The target is a tautomerase family protein from Ramlibacter: MPYVRIELPPVVSKEAAHRIGDAVHEAMVETIAVPPDDKFQLITQHPAGAIVCTPEYLGVKHTERALFIQIFLAPGRTLQQKRALYAMVARDVARAADVSPSDVLISLVETLRENWSFGDGIAHYTL

The starting binder is an antibody Fv: VH: QVQLVQSGAEVKKPGSSVKVSCKASGGTFSGRNISWVRQAPGQGLEWMGWILPIGSNTNYAQKFQGRVIITADESSNTAYMELNSLKSEDTAVYYCAKRIKIKGKGGRYSYSWALDIWGQGTMVTVSS VL: DIVLTQTPLSLPVSLGDQASISCRSSQSLLSIFGNNYFHWYLQKPGQSPKLLIYKVSNRASGVPDRFSGSGSGTDFTLKISRVEAEDLGVYFCSQTQYNFIYTFGAGTKLELK

Co-folded model of the target and the binder:
């Protein structure tokens, strides 16, 4: 089960925020074999000044429309799967948010299976 | 309404190769894997593999590993399945198939996880 | 490796009959999230397979309500309340793994007596 945090600048509407969440989930289903019904997202629209992004990094230029996506998942996906995920998320989120793909920043956090609890204080992935 | 249109029937000799095409019409491939499934005469369905055109990721059934090559060309909305070292037992109809989004109530989309759209099939005959 | 076993392989019927087709999986298809990624297809003579039922019990678009699916884990059933001529053909059960590996049953031919 992946867990997703989506950090949006103030220019992104609530309607667009839902489309962005759907775009991320669809990309995870298609590229990293996430079950379609396993959707767990936190979507936060931040006030002006709360998101700080360097204007240029590694040859990529960023604007005030930059948004951040953090995906927590169990280990085991290949580099090829991750590259496809980044490409699809960047394309589809940029379309949904009306931003450049350059403003879509992604981080994957691989989390050992023993480090998950989905409620009731149980380590569900160790059972 | 997306349709998958496949190349025409082929007759091949044992030991040769075949390359079947699958073109998306009335829409695009984009964002979903394209699967290949075959059916020998009078037999059931057998999944061969898929390609995800973005990133060119593939997954092949173990039975076909080393003999099948699945590729895609996003600019032409066409996927290809190449099967090498053909034998008479490779005589079959070859289908491409894909998933589509299912429109739910309230305008939200979901997935079936099944193969929703199938090409018309391509008969490949390997004569001994 | 998941094996799907359909019974019967041939099902002779008269029009208007009820029909029931079973499919058994060699392994449970129930995910830890409570989903069964199990489907039914119909293939009419000379045609491509068409999705009939997805995720056990959901009818695909345009599929009449005389078709119903049920089951969980290892045992699944397709029922047709009143067979019509357009329902004749070969029925395949199928499962989808999370990495989009598909397996199919051998098929059940629904045919007139």
């Amino acid at each position: 089960m992946p867990y997703v945090r989506i950090e949006l600048p103030p220019v992104v509407s609530k309607e667009a925020a839902h489309r962005i969440g759907d775009a991320v989930h669809e990309a995870m289903v298609e590229t990293i074999a996430v079950p379609p019904d396993d959707k767990f997202q936190l979507i936060t629209q931040h006030p002006a000044g709360a998101i700080v992004c360097t204007p240029e990094y590694l040859g990529v230029k960023h604007t005030e429309r930059a948004l951040f996506i953090q995906i927590f998942l169990a280990p085991g996906r290949t580099l090829q799967q991750k590259r496809a995920l980044y490409a699809m998320v960047a394309r589809d989120v940029a379309r949904a948010a009306d931003v450049s793909p350059s403003d879509v920043l992604i981080s994957l956090v691989e989390t050992l299976r023993e480090n998950w609890s989905f409620g009731d204080g149980i380590a569900h992935y160790t059972l | 309404q997306v349709q998958l249109v496949q190349s025409g029937a082929e007759v091949k000799k044992p030991g040769s190769s075949v390359k079947v095409s699958c073109k998306a019409s009335g829409g695009t491939f984009s964002g979903r894997n394209i699967s290949w499934v075959r059916q020998a005469p009078g037999q059931g369905l057998e999944w061969m593999g898929w390609i995800l055109p973005i990133g060119s990721n593939t997954n092949y059934a173990q039975k076909f590993q080393g003999r099948v090559i699945i590729t895609a060309d996003e600019s032409s909305n066409t996927a290809y399945m190449e099967l090498n070292s053909l034998k008479s037992e490779d005589t079959a109809v070859y289908y491409c198939a894909k998933r589509i989004k299912i429109k739910g109530k309230g305008g939200r989309y979901s997935y079936s996880w099944a193969l929703d759209i199938w090409g018309q099939g391509t008969m490949v005959t390997v004569s001994s | 490796d998941i094996v799907l076993t359909q019974t019967p392989l041939s099902l002779p019927v008269s029009l208007g009959d009820q029909a029931s087709i079973s499919c058994r999986s060699s392994q449970s298809l129930l995910s830890i999230f409570g989903n069964n990624y199990f489907h039914w297809y119909l293939q009419k003579p000379g045609q491509s397979p068409k999705l009939l039922i997805y995720k056990v019990s959901n009818r695909a678009s345009g599929v009449p309500d005389r078709f119903s699916g049920s089951g969980s884990g290892t045992d699944f059933t397709l029922k047709i309340s009143r067979v019509e001529a357009e329902d004749l053909g070969v029925y395949f059960c199928s499962q989808t793994q999370y990495n989009f590996i598909y397996t199919f049953g051998a098929g059940t031919k629904l045919e007139l007596k």

The site spans a helix carrying Glu26, Glu30 and Thr31, the following loop with Pro36, Asp37 and Asp38, and a helical stretch from Gln80 to Arg91. Antibody residues are marked HC (heavy chain) or LC (light chain) and numbered sequentially along each chain; unmarked residues are the target's. All structures and binding effects here are computed, not measured.

## HC R32I

HC Arg32, in CDR-H1, packs against Glu30 and forms a salt bridge with it. How does the R32I mutant stack up against the starting design? It is predicted to fall behind. The mutant has no reliable pose, so its contacts are unknown, but isoleucine cannot replace the charge pairing.

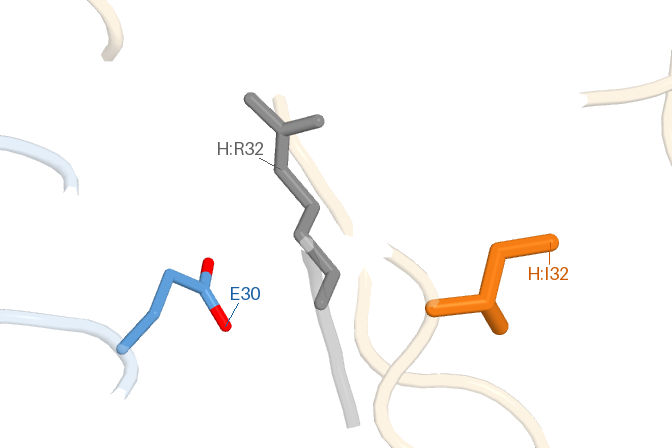
HC R32I near Glu30, with the old side chain in gray, the new one in orange and the target in blue. In every panel, a dashed line is a polar contact in that particular model; some don't hold up in repeat predictions, and the text doesn't count them.

## HC N57L

HC Asn57, in CDR-H2, rests against Gln80 and hydrogen-bonds to its side chain and backbone. Does N57L leave predicted binding intact? Yes, and it improves it, making this mutant the working design. Leucine lies against Thr31, Gln80, Gln81 and Ala84. That broader packing probably outweighs the lost hydrogen bonds, though contacts also shift elsewhere.

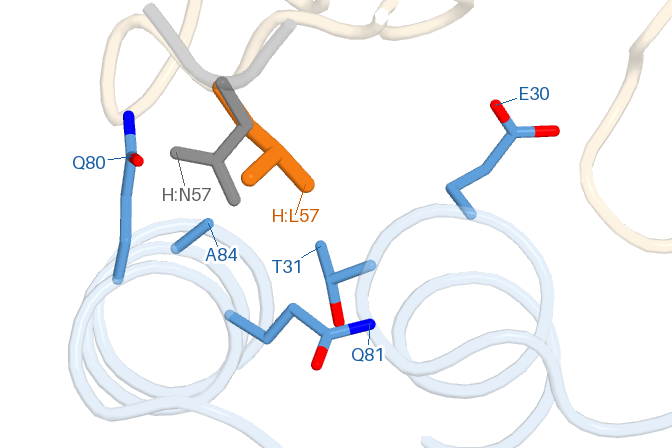
HC N57L among Glu30, Thr31, Gln80, Gln81 and Ala84.

## LC F100W

LC Phe100, in CDR-L3, sits against Val29 and Glu30. Is F100W harmful or helpful? Harmful, the prediction says. Tryptophan touches the same residues, so the contacts do not explain the loss; the larger ring may simply fit less comfortably.

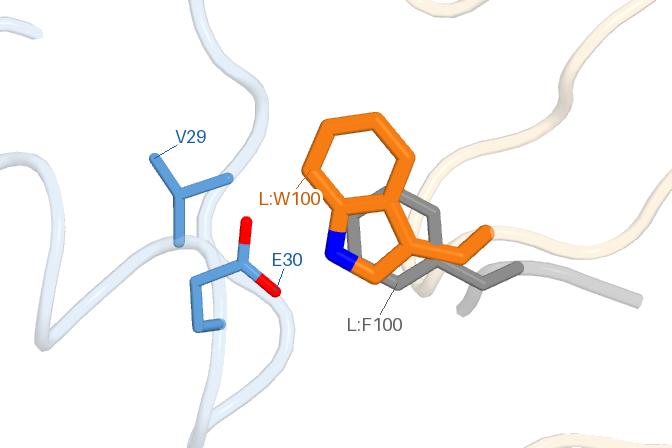
LC F100W beside Val29 and Glu30.

## HC R99Q

HC Arg99, in CDR-H3, also forms a salt bridge with Glu30. Is the R99Q mutant expected to bind worse? Yes. Glutamine, shorter and neutral, makes no lasting target contact, and LC Phe100 loses its hold on Val29 and Glu30. Polarity alone seems a poor substitute for charge.

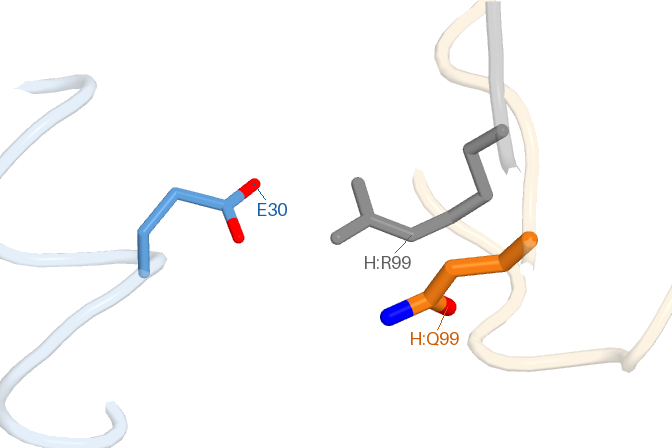
HC R99Q near Glu30.

## LC F33Y

LC Phe33, in CDR-L1, lies against Asp37 and Asp38. How does F33Y compare with the working design? It is far ahead in predicted binding and is carried forward. Tyrosine keeps the packing and adds hydrogen bonds to Asp38 and the backbone of Asp37, while HC Tyr111 gains one to Glu26. A ring bearing a hydroxyl likely suits this acidic loop better than a bare one.

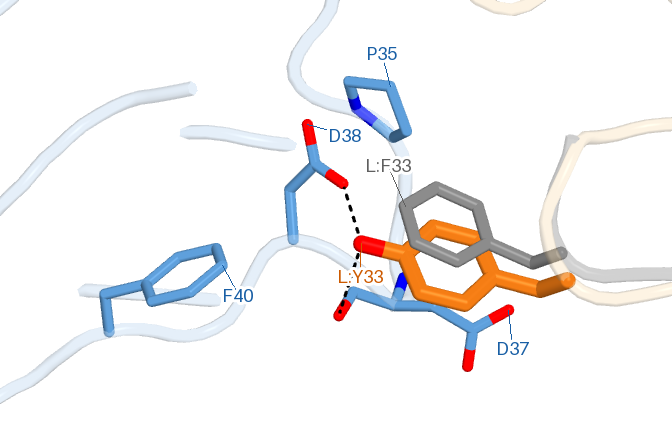
LC F33Y with Pro35, Asp37, Asp38 and Phe40.

## HC S30T

HC Ser30, in CDR-H1, only grazes Arg91. Does S30T preserve predicted binding? Yes, it is essentially untouched, and the working design keeps serine. Threonine has no stable target contact, so an extra methyl group at this edge seems to matter little.

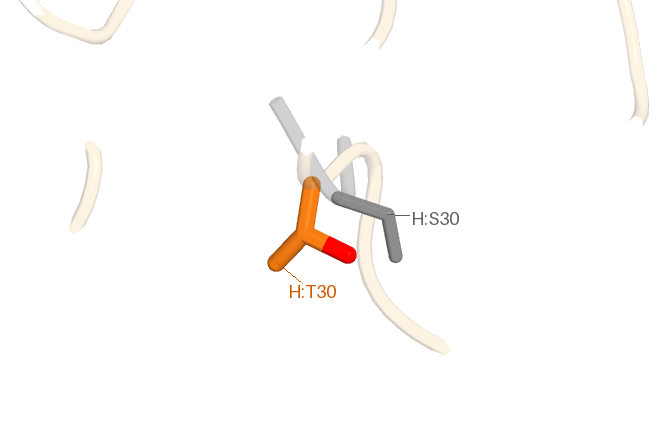
HC S30T, with no target residue close enough to draw.

## LC Y33F and LC N35Y

LC Tyr33 packs and hydrogen-bonds with Asp37 and Asp38, and LC Asn35 hydrogen-bonds to Asp37. Do Y33F and N35Y together hurt or help? They hurt predicted binding badly. Neither new residue holds a target contact, and LC Tyr98 comes off Pro36. Losing the polar grip on the loop is a plausible cause. Since Y33F undoes an earlier gain, the share due to N35Y is unclear.

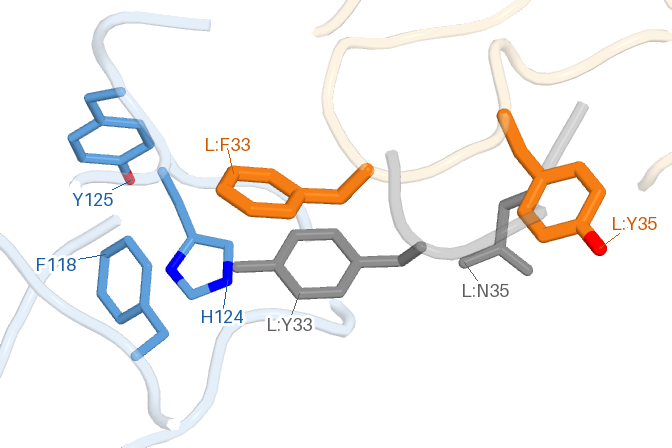
LC Y33F and N35Y, with the old binder laid onto the new pose, near Phe118, His124 and Tyr125.

## HC I54E

HC Ile54, in CDR-H2, packs against Ala87, Met88 and Arg91. Will the I54E mutant bind worse? Yes, according to the prediction. Glutamate forms a salt bridge with Arg91 and still touches Met88, but gives up Ala87. The new charge pair apparently does not repay the cost of placing a carboxylate on a largely nonpolar patch.

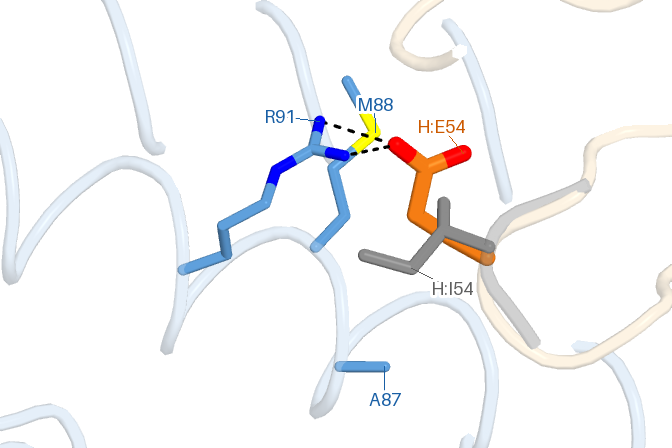
HC I54E against Ala87, Met88 and Arg91.

## HC R32L and HC G55N

HC Arg32 now forms salt bridges with Glu26 and Glu30, while HC Gly55 just brushes Ala84. Where does a mutant with R32L and G55N stand against the working design? Behind it in predicted binding. Asparagine packs against Arg83 and Ala84, but leucine finds no lasting contact, and HC Tyr111 leaves Glu26. The lost charge is a likely suspect, given R32I, though this mutant cannot separate the substitutions.

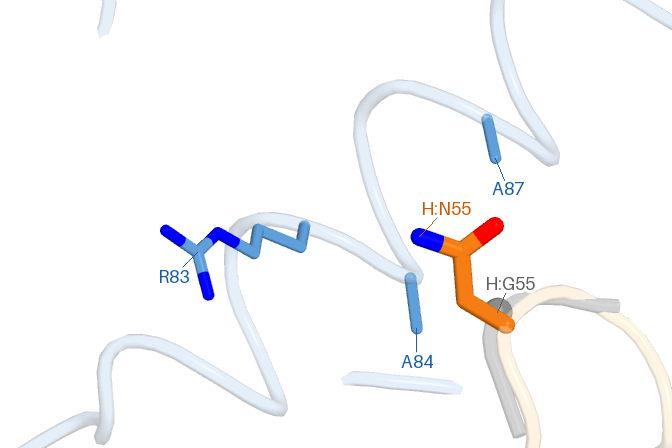
HC G55N beside Arg83, Ala84 and Ala87.

## HC I54P

HC Ile54 still covers Ala87, Met88 and Arg91. Does predicted binding survive I54P intact? No, it is impaired. Proline only skims those residues and Ala84, and it also constrains the backbone. Together with I54E, this suggests the position needs both nonpolar character and reach.

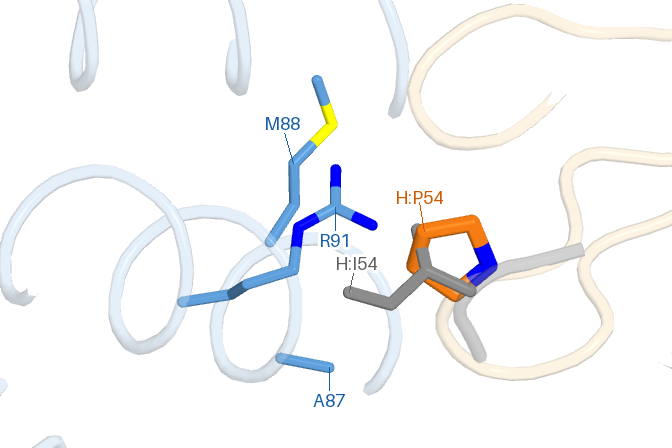
HC I54P facing Ala87, Met88 and Arg91.

## HC R32Y

HC Arg32 pairs with Glu26 and Glu30 and packs against the latter. Is R32Y a help or a harm? A harm, as modelled. Tyrosine makes no consistent target contact, and LC Phe100 slips off Val29 and Glu30. Every replacement tried here is neutral, which points to the positive charge as the missing ingredient.

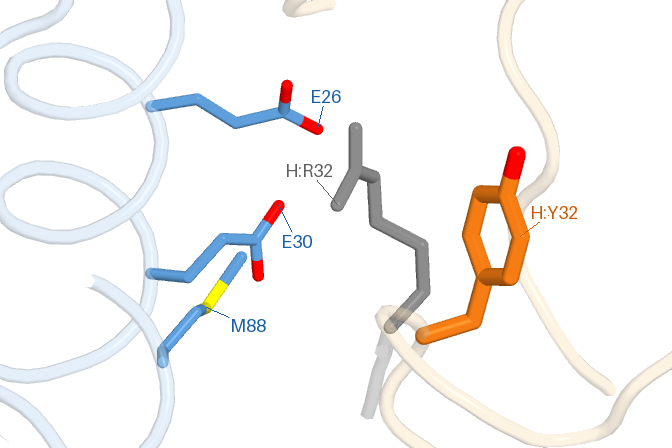
HC R32Y near Glu26, Glu30 and Met88.

## HC L57I

HC Leu57 touches Thr31, Gln80, Gln81 and Ala84. Is the L57I mutant predicted to bind worse? Yes, far worse. Isoleucine keeps the other partners but misses Thr31; elsewhere, HC Ile54 leaves Arg91 and HC Tyr111 loses its hydrogen bond to Glu26. Branching closer to the backbone may unsettle the fit, although these modest shifts hardly explain so large a drop.

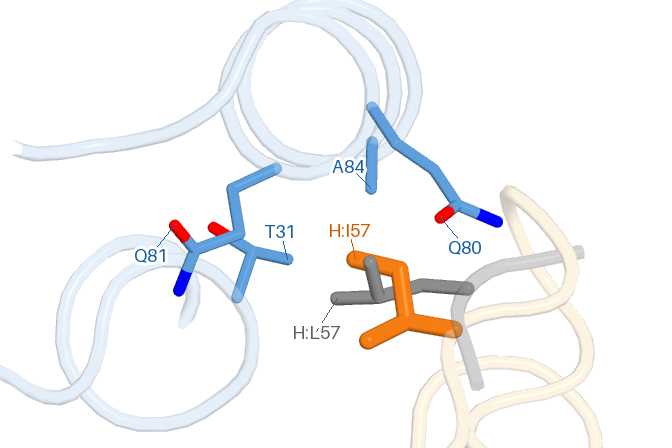
HC L57I among Thr31, Gln80, Gln81 and Ala84.

## HC L52Y

HC Leu52, in CDR-H2, makes only light contact with Glu30, Thr31 and Met88. How does L52Y measure up to the working design? It is predicted to be far behind. No dependable pose emerges, so the cause is uncertain, but there may be no room for a bulky ring between these helices.

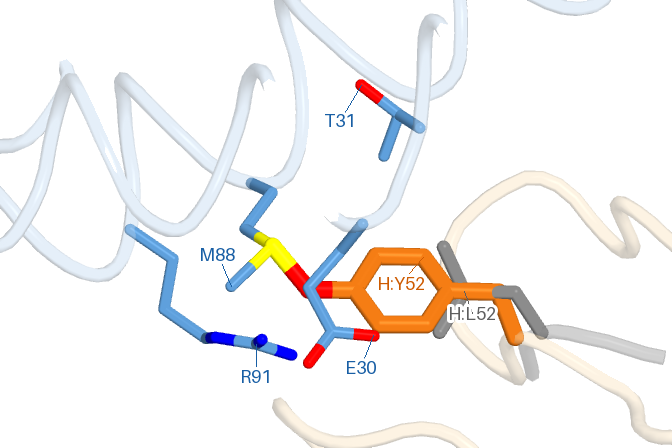
HC L52Y near Glu30, Thr31, Met88 and Arg91.

## HC T28S and HC W113L

HC Thr28, in CDR-H1, has no regular target contact, while HC Trp113, in CDR-H3, packs against Val29 and Pro36. Do T28S and W113L leave predicted binding intact? Yes, and they improve it, so both join the working design. Serine stays off the target and leucine keeps Pro36. HC Tyr111 trades Glu26 for Val29 and Pro36, and HC Leu52 settles against Glu30. The smaller leucine may let its neighbors repack, but neither substitution is tested alone.

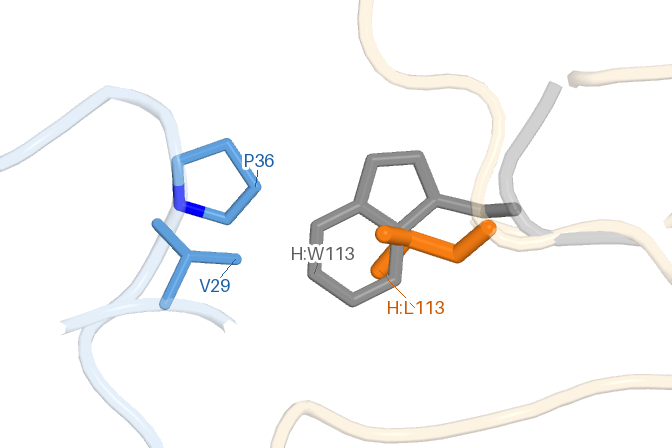
HC W113L beside Val29 and Pro36.

## What the target wants

The best design carries HC T28S, N57L and W113L plus LC F33Y. It has a confidently modelled interface and is predicted to bind far better than the start.

Its sequence is: VH: QVQLVQSGAEVKKPGSSVKVSCKASGGSFSGRNISWVRQAPGQGLEWMGWILPIGSLTNYAQKFQGRVIITADESSNTAYMELNSLKSEDTAVYYCAKRIKIKGKGGRYSYSLALDIWGQGTMVTVSS VL: DIVLTQTPLSLPVSLGDQASISCRSSQSLLSIYGNNYFHWYLQKPGQSPKLLIYKVSNRASGVPDRFSGSGSGTDFTLKISRVEAEDLGVYFCSQTQYNFIYTFGAGTKLELK

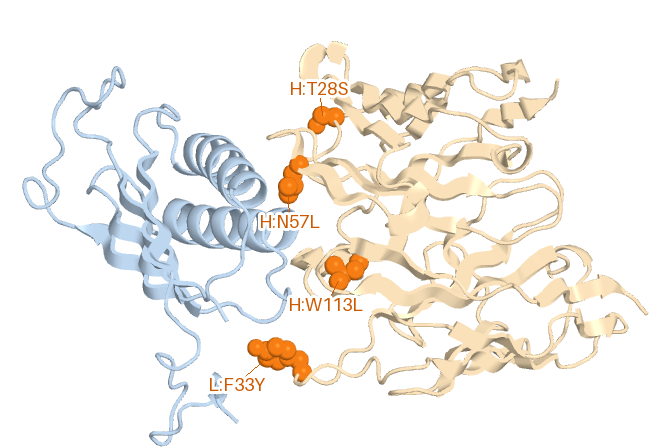
The final complex, with the target in pale blue, the binder in pale orange and the changed side chains as orange spheres.

The predictions favor positive charge facing the acidic helix, with HC Arg32 and HC Arg99 at Glu30. HC Lys101 with Glu26 and framework HC Glu74 with Arg91 add further, untested, salt bridges.

In CDR-H2 they favor well-fitted aliphatic side chains: HC Leu57 between Thr31 and Ala84, HC Ile54 over Ala87 and Met88, and HC Leu52 beside Glu30. At Asp37 and Asp38 they favor hydrogen-bond donors, above all LC Tyr33, with LC Asn35 alongside. Nonpolar packing on Val29 and Pro36 comes from HC Tyr111, HC Leu113, LC Tyr98 and LC Phe100.

They disfavor neutral residues at HC 32 or 99, larger rings at HC 52 or LC 100, glutamate or proline at HC 54, and loss of the hydroxyl at LC 33. Shape appears to matter as much as chemistry at HC 57, where even isoleucine is a poor stand-in for leucine.